A binder for this site on the UDP-N-acetylglucosamine transferase subunit ALG13 from Psoroptidia faces two kinds of chemistry side by side. Leucines and phenylalanines form a greasy surface, while the neighbouring stretch is polar and rich in acidic residues. The starting design is a helical minibinder of 72 residues.

Target sequence: MEKKYRKIFITVGTTRFDRLIESLLMPNVISALQQIGCEQLTIQYGRYNDLDQLNLFQMLPNISVKLFDYDYKSFEKYLQNSDLIIGHAGAGTVLEALRMNKSLLIVINNDLMDNHQQELADELAENNYVQCTDIENFPNILCKFNTKNIRPFPIHNPLLFRNFIQNLFNQETTTTTT

Starting binder: MTYKEFFSLLKDELSEEVDELFEDENFKEIEDRPVTKAGIREAIKVIRKNPKLSPAAKVILIAALLAWEELQ

Co-folded model of the target and the binder:
């Protein structure tokens, strides 16, 4: 095994992606996590509300699990501390992961009607900046996960989007309240 | 705010990419339209179909529109 992904961060962002959360309890996904070297699994589960299923994560052998619904103040810290980010990644999360040069596996929810994640994911995957999968293929892709064919994103400015995002917050606050 | 004004916010950091977008005839047809949730899909298609934009430029310009949409 060439590389181990010891710290894995699972995120659903602001979406509801119960199928992803539940897939993490499937034996083949647990085996895939162990096979790629997972020792710590942080799961941001959002609106998922099956508390009995969430409690089962504490019983995973040899994997330390941290669970939370939302933690906006620490979100950047979870990204920074991970070896692999998995899940529904909104545009902001994708940009931060790429800026931090983090490994990212996007899991597409094919049951969603919108194309927002799909459009960005398609552009990224077609150019080998990230790997993408759907929930059906997720166990297979995860157990073989590596960055051998992943191109580094050509970031010319490490402060990219800082001012842009601040400007969007300021413009939205000003224009939408009038 | 129009699409032209929106992408001008990126110009200090992405001047070549934004200038290339502004020269595209399909973008010029929409550049004065307001940025809205209803119109953003057409703008994304215009960016994706632009043969002069690098793949990285397309990713960044599309992600900027989607980040705006997520804040709405």
């Amino acid at each position: 095994m060439e590389k181990k992904y010891r710290k894995i961060f699972i995120t659903v962002g602001t979406t509801r992606f119960d199928r992803l959360i539940e897939s993490l309890l499937m034996p083949n996904v647990i085996s895939a996590l162990q096979q790629i070297g997972c020792e710590q699994l942080t799961i941001q589960y959002g609106r998922y509300n099956d508390l009995d299923q969430l409690n089962l994560f504490q019983m995973l052998p040899n994997i330390s699990v941290k669970l939370f619904d939302y933690d906006y103040k620490s979100f950047e810290k979870y990204l920074q501390n991970s070896d692999l980010i998995i899940g529904h990644a909104g545009a902001g999360t994708v940009l931060e992961a790429l800026r931090m040069n983090k490994s990212l596996l996007i899991v597409i929810n094919n049951d969603l009607m919108d194309n927002h994640q799909q459009e960005l994911a398609d552009e990224l995957a077609e150019n080998n900046y990230v790997q993408c999968t759907d929930i059906e293929n997720f166990p297979n892709i995860l157990c073989k996960f590596n960055t051998k064919n992943i191109r580094p994103f050509p970031i010319h400015n490490p402060l990219l989007f800082r001012n842009f995002i601040q400007n969007l917050f300021n413009q939205e606050t000003t224009t939408t309240t009038t | 705010m129009t699409y032209k004004e929106f992408f001008s916010l990126l110009k200090d950091e992405l001047s070549e990419e934004v200038d290339e977008l502004f020269e595209d005839e399909n973008f010029k047809e929409i550049e004065d339209r307001p940025v809205t949730k209803a119109g953003i899909r057409e703008a994304i298609k215009v960016i994706r179909k632009n043969p002069k934009l690098s793949p990285a430029a397309k990713v960044i310009l599309i992600a900027a529109l989607l980040a705006w949409e997520e804040l709405q």

All structures and effects on binding here are computed, judged from modelled interfaces rather than measured. Substitutions are always in the binder, and each variant is built on the running best, initially the starting design.

Which binds the target more tightly, the variant with Leu10→Ile and Ala63→Glu or the running best?

Prediction: The running best, by far. In it, Leu10 lies against target Phe161 and Phe164, and Ala63, in the fifth helix, against target Leu95 and Leu120. The variant cannot be placed reliably on the target. Burying a charge between leucines is a plausible cause, although the two substitutions are not tested separately.

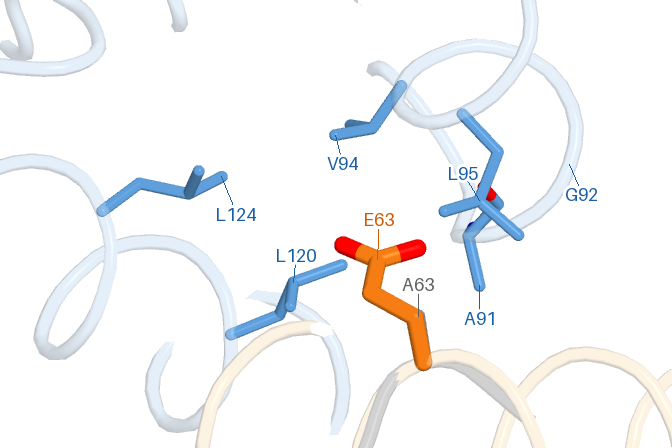
Ala63→Glu, laid onto the earlier design's pose near target Leu95, Leu120 and Leu124, with the old side chain gray, the new one orange and target residues blue. The close-ups each come from a single predicted structure, whose polar contacts are dashed; the text counts only contacts that most of the models share.

Would Phe6→Tyr with Gln72→Glu tighten or loosen the grip on the target?

Prediction: Neither, likely. In the first helix, Tyr6 keeps the phenylalanine's contact with target Leu168 but not with Phe164. At the binder's tail, Glu72 gives up a hydrogen bond to target Glu172. These contacts seem dispensable, or are offset as packing changes elsewhere, and the starting design stays.

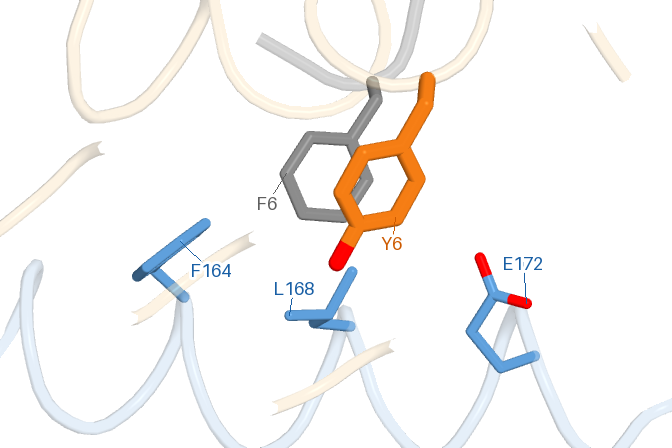
Phe6→Tyr beside target Phe164, Leu168 and Glu172.

Would swapping the running best for the Ala67→Leu variant improve binding?

Prediction: Yes, an improvement. Ala67, in the fifth helix, only grazes target Ala91, Ile165 and Leu168, whereas leucine settles against Phe164 and Ile165. The longer nonpolar side chain probably fills space that a methyl group leaves empty. Binder Leu9 and Ile62 also pick up contacts with target Asn167 and Leu120, respectively. Leu67 is carried forward.

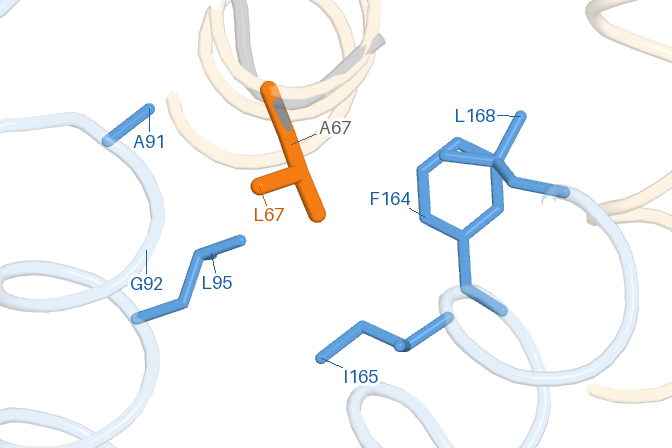
Ala67→Leu among target Ala91, Phe164, Ile165 and Leu168.

Would Glu13→Gln with Arg41→Lys disrupt binding to the target?

Prediction: No, the pair enhances binding. Residue 13, in the first helix, stays against target Leu160 while its hydrogen bond moves from Asn163 to Asn157. In the fourth helix, Arg41 has a salt bridge to target Asp114 and a hydrogen bond to His116, but lysine merely brushes His116. Meanwhile, binder Arg48 gains a salt bridge to target Glu119. This mixed exchange does not clearly explain the gain. Both substitutions are kept.

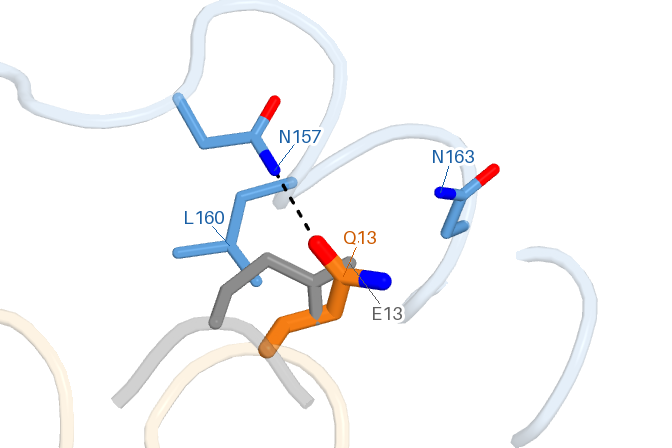
Glu13→Gln with target Asn157, Leu160 and Asn163.

Is Leu10→Glu with Leu71→Phe deleterious to binding?

Prediction: No, it is neutral. Glu10 retains the leucine's contact with target Phe164, hydrogen-bonds to that residue's backbone and also touches Asn163. Finding a polar partner may be what makes the charge tolerable here. Late in the fifth helix, Phe71 rests on target Phe169 just as leucine does. Neither substitution is adopted.

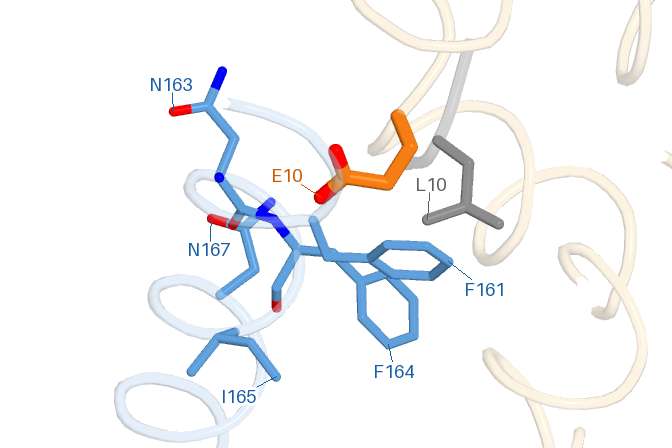
Leu10→Glu near target Phe161, Asn163 and Phe164.

Would the variant with Leu14→Trp and Gln72→His be preferred over the running best for engaging the target?

Prediction: No, the running best binds better. Neither loop residue has a lasting target contact in that design. Trp14 reaches target Phe161 and Phe164, and His72 skims Glu172, but binder Leu67 loses a contact with target Ala91. The bulky ring may disturb nearby packing, so an added aromatic contact need not be a gain.

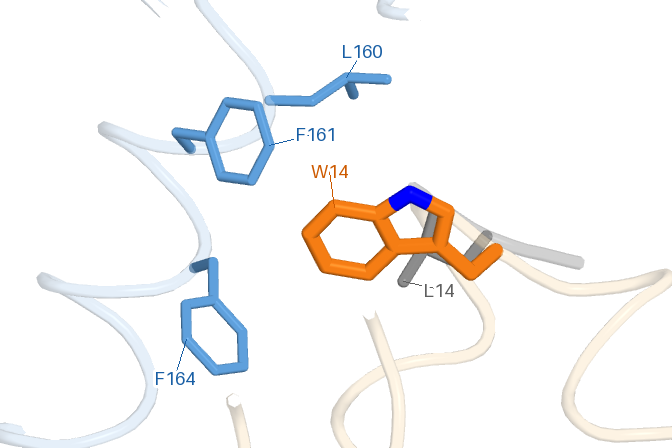
Leu14→Trp beside target Leu160, Phe161 and Phe164.

Compare the Arg48→Glu variant with the running best: which binds the target more tightly?

Prediction: The running best, by a wide margin. From the fourth helix, Arg48 forms salt bridges with target Glu119, Glu123 and Glu126. Glutamate removes them and puts a negative charge close to Glu119 and Glu123. Because this substitution comes alone, it strongly suggests that the acidic patch needs a positive partner at this position.

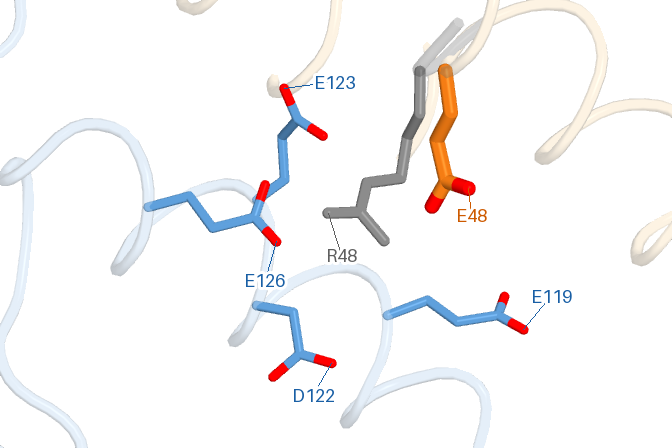
Arg48→Glu facing target Glu119, Asp122, Glu123 and Glu126.

Would Ala63→Trp with Leu66→Tyr tighten or loosen the grip on the target?

Prediction: Loosen it greatly. In the running best, Ala63 meets target Leu95, and Leu66, a helical turn along, nestles among Ala91, His116, Gln117 and Leu120. No dependable bound arrangement emerges for the variant. Large rings probably overcrowd this close-fitting face of the fifth helix, though either substitution could be responsible.

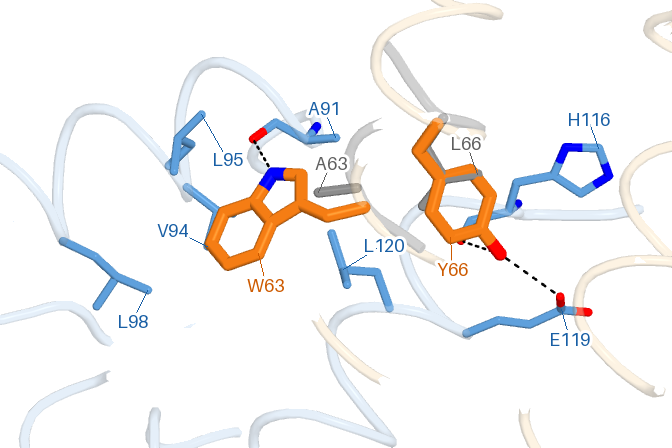
Ala63→Trp and Leu66→Tyr with target Ala91, Leu95, His116 and Leu120.

Would exchanging the running best for the variant with Pro55→Tyr and Leu66→Gln improve binding?

Prediction: No, a major setback. Pro55, early in the fifth helix, touches target Asn127, while Leu66 covers the patch around target Leu120. The variant's placement is too uncertain to assign new contacts. A polar amide may be a poor replacement for leucine's packing, and tyrosine may not fit where the compact proline does.

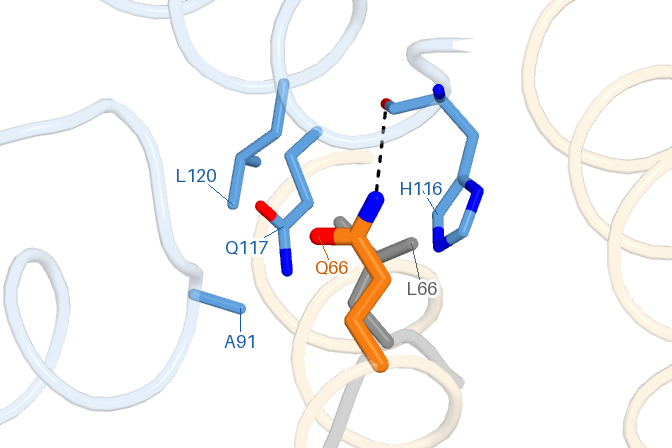
Leu66→Gln among target Ala91, His116, Gln117 and Leu120.

Would Ile44→Thr, Ala56→Glu and Leu66→Glu together disrupt binding?

Prediction: Yes, binding weakens. The binder shifts, and residue 44 in the fourth helix moves from target Glu119 to His116. In the fifth helix, Glu56 keeps target Phe153, trades Pro154 for Ile155 and His156, and hydrogen-bonds to the backbone of His156 and Asn157. Glu66 leaves target His116, Gln117 and Leu120 and bonds to the backbone of Ala91 and Gly92. Binder Arg48 loses its salt bridges to target Glu123 and Glu126, and the new hydrogen bonds apparently cannot repay these losses.

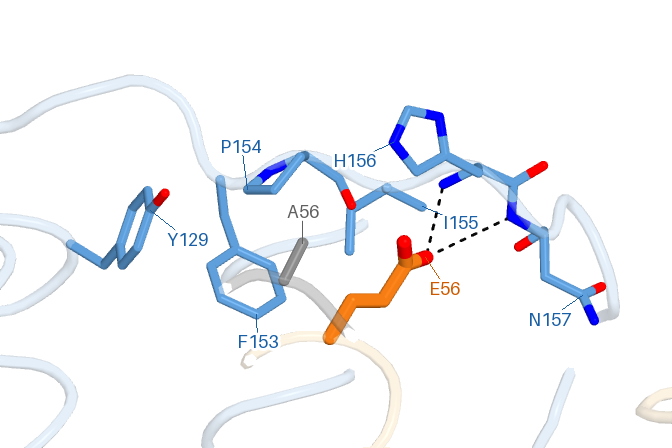
Ala56→Glu along target Phe153, Pro154, Ile155, His156 and Asn157.

Is Val59→Ile with Ile62→Met deleterious to binding?

Prediction: No, it is advantageous. Both sit in the fifth helix. Val59 touches target Leu124 and Phe153, and isoleucine, one carbon larger, also reaches Leu120, Glu123 and Tyr129. Met62 stays on target Leu120 and exchanges Glu123 for Glu119. Modest nonpolar growth at 59 and a more flexible chain at 62 plausibly improve the fit, and the pair is carried forward.

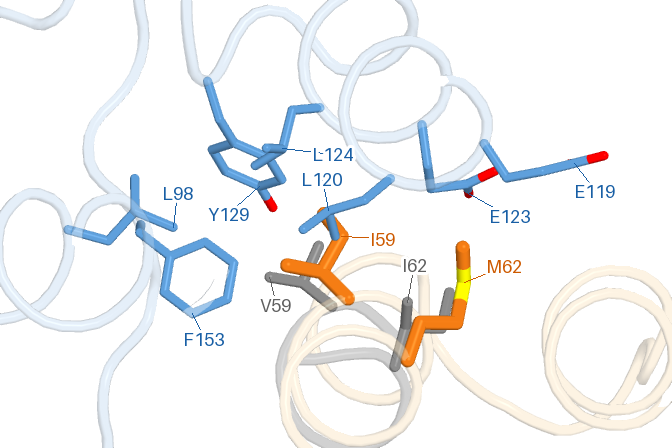
Val59→Ile and Ile62→Met with target Glu119, Leu120, Glu123, Leu124, Tyr129 and Phe153.

Would the variant with Leu9→Gln, Ala56→Pro and Leu71→Ser be preferred over the running best?

Prediction: Yes, it binds better. Gln9, in the first helix, and Ser71 give up the leucines' contacts with target Phe164 and Phe169, respectively. Pro56 lies on target Phe153 and Pro154, as alanine does. The contacts do not account for the gain, though proline might steady the start of the fifth helix. All three substitutions join the running best.

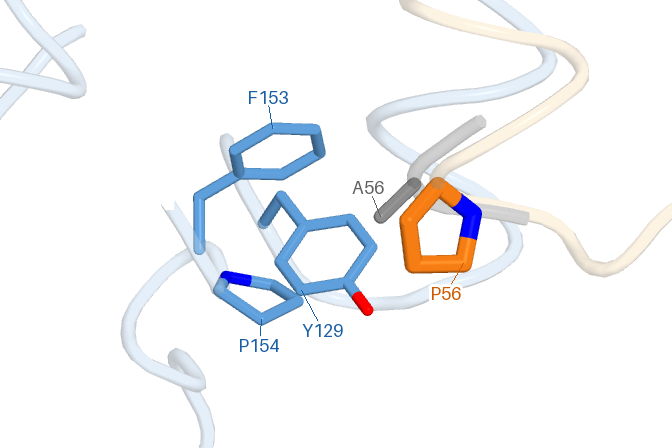
Ala56→Pro beside target Tyr129, Phe153 and Pro154.

Would Val18→Leu tighten or loosen the grip on the target?

Prediction: Loosen it. Neither side chain at this second-helix position touches the target consistently. Even so, binder Gln13, Glu69 and Glu70 lose their packing against target Leu160, His116 and Gly90, respectively. The effect looks indirect, perhaps because the larger residue alters how the binder's own helices sit together.

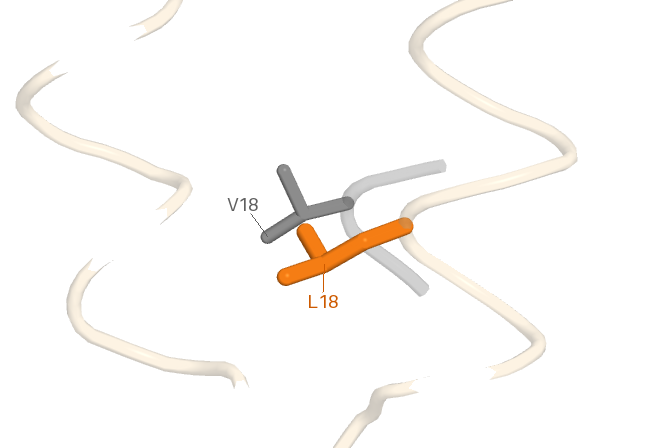
Val18→Leu, with no target residue near enough to be drawn.

Would replacing the running best with the variant carrying Arg33→Met and Glu42→Lys improve binding?

Prediction: No, it is a lateral change. Residue 33, in a loop, and residue 42, in the fourth helix, have no persistent target partner before or after, which probably explains why their charges matter little. Binder Glu70 slips off target Gly90 at no evident cost. The running best is unchanged.

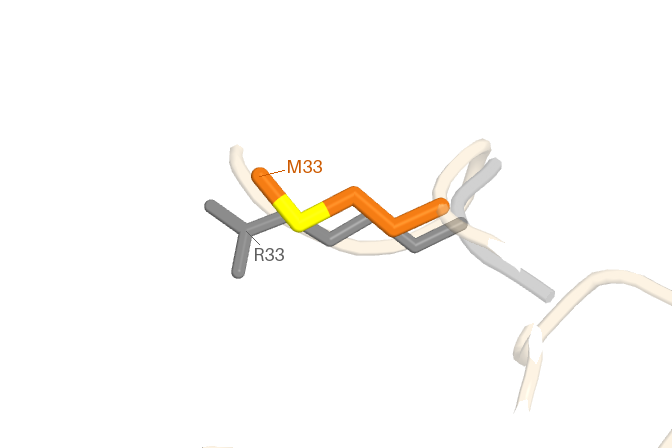
Arg33→Met, with no target residue close enough to appear.

Would Pro56→Asn with Glu69→Ser disrupt binding to the target?

Prediction: Yes, binding suffers. Asn56 replaces proline's packing on target Phe153 and Pro154 with a hydrogen bond to the Pro154 backbone. In the fifth helix, Glu69 leans on target His116 and hydrogen-bonds to it, whereas serine hardly reaches it. Serine does remove a negative charge near target Asp114, but the lost contacts seem to outweigh that relief.

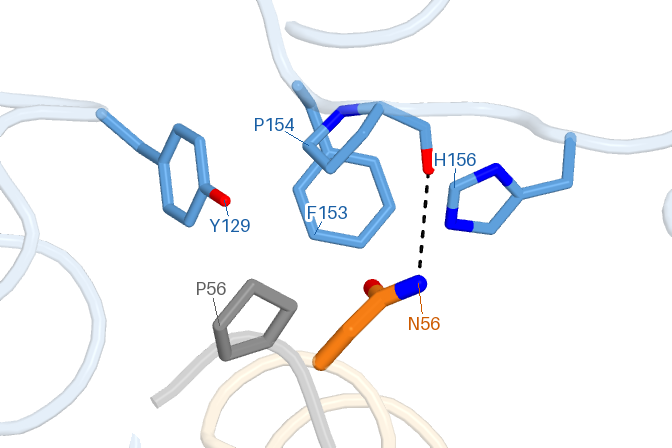
Pro56→Asn near target Tyr129, Phe153, Pro154 and His156.

Is the combination of Arg48→Gly, Pro56→Leu and Ala63→Gly deleterious to binding?

Prediction: Yes, severely. Gly48 forfeits the salt bridges to target Glu119, Glu123 and Glu126. Gly63 leaves target Leu95 and only grazes Phe161, while Leu56 preserves the contacts with Phe153 and Pro154. The binder also shifts on the target. Losing the arginine probably contributes, in line with the earlier charge reversal, and glycines may destabilize the helices as well.

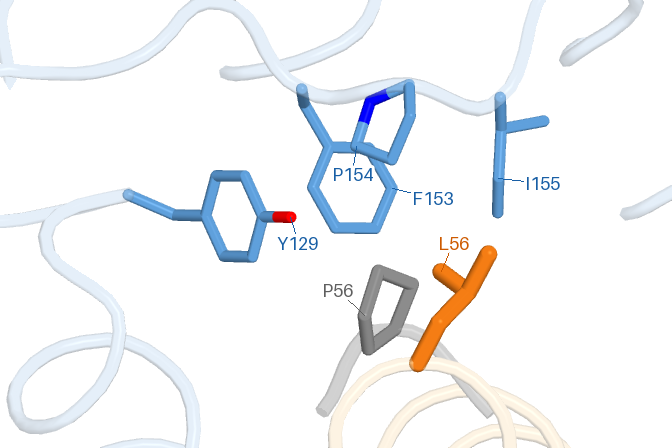
Pro56→Leu beside target Tyr129, Phe153, Pro154 and Ile155.

The best design overall carries Leu9→Gln, Glu13→Gln, Arg41→Lys, Ala56→Pro, Val59→Ile, Ile62→Met, Ala67→Leu and Leu71→Ser. Its interface is modelled with confidence, and it is predicted to bind far better than the starting design.

Final binder: MTYKEFFSQLKDQLSEEVDELFEDENFKEIEDRPVTKAGIKEAIKVIRKNPKLSPPAKIILMAALLLWEESQ

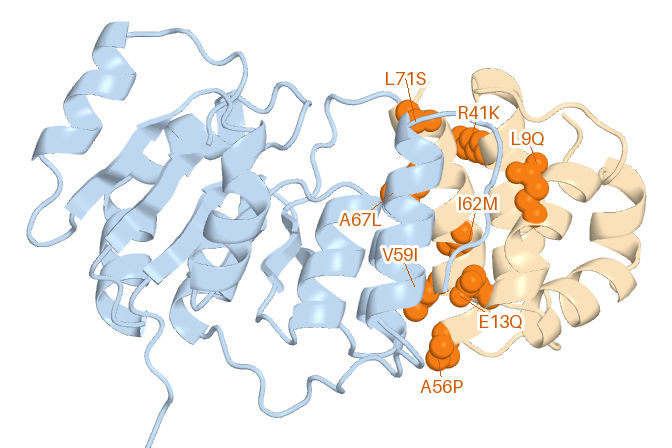
The whole final complex, with the target pale blue, the binder pale orange and side chains that differ from the start as orange spheres.

For this target, the predictions favor a closely fitted nonpolar face on the binder's fifth helix, with a positive charge alongside it on the fourth. The clearest evidence, from single substitutions, supports arginine at 48 against target Glu119, Glu123 and Glu126, and leucine at 67 in the hydrophobic patch around target Ala91, Phe164 and Leu168. Combined substitutions suggest proline at 56 against target Phe153 and Pro154, medium-sized nonpolar residues at 59 and 62 around Leu120, alanine at 63 over Leu95, and leucine at 66 with glutamate at 69 by His116. Binder positions 9, 10 and 71 appear to accept polar side chains.

The predictions disfavor a negative charge at 48 and, less directly, any loss of that arginine. Every variant that alters Ala63 or Leu66 fares worse, always alongside other substitutions, so charge, bulk or glycine at 63 and polar or aromatic residues at 66 are best avoided. They also favor keeping valine at 18, away from the interface, and preserving packing and salt bridges over trading them for new backbone hydrogen bonds.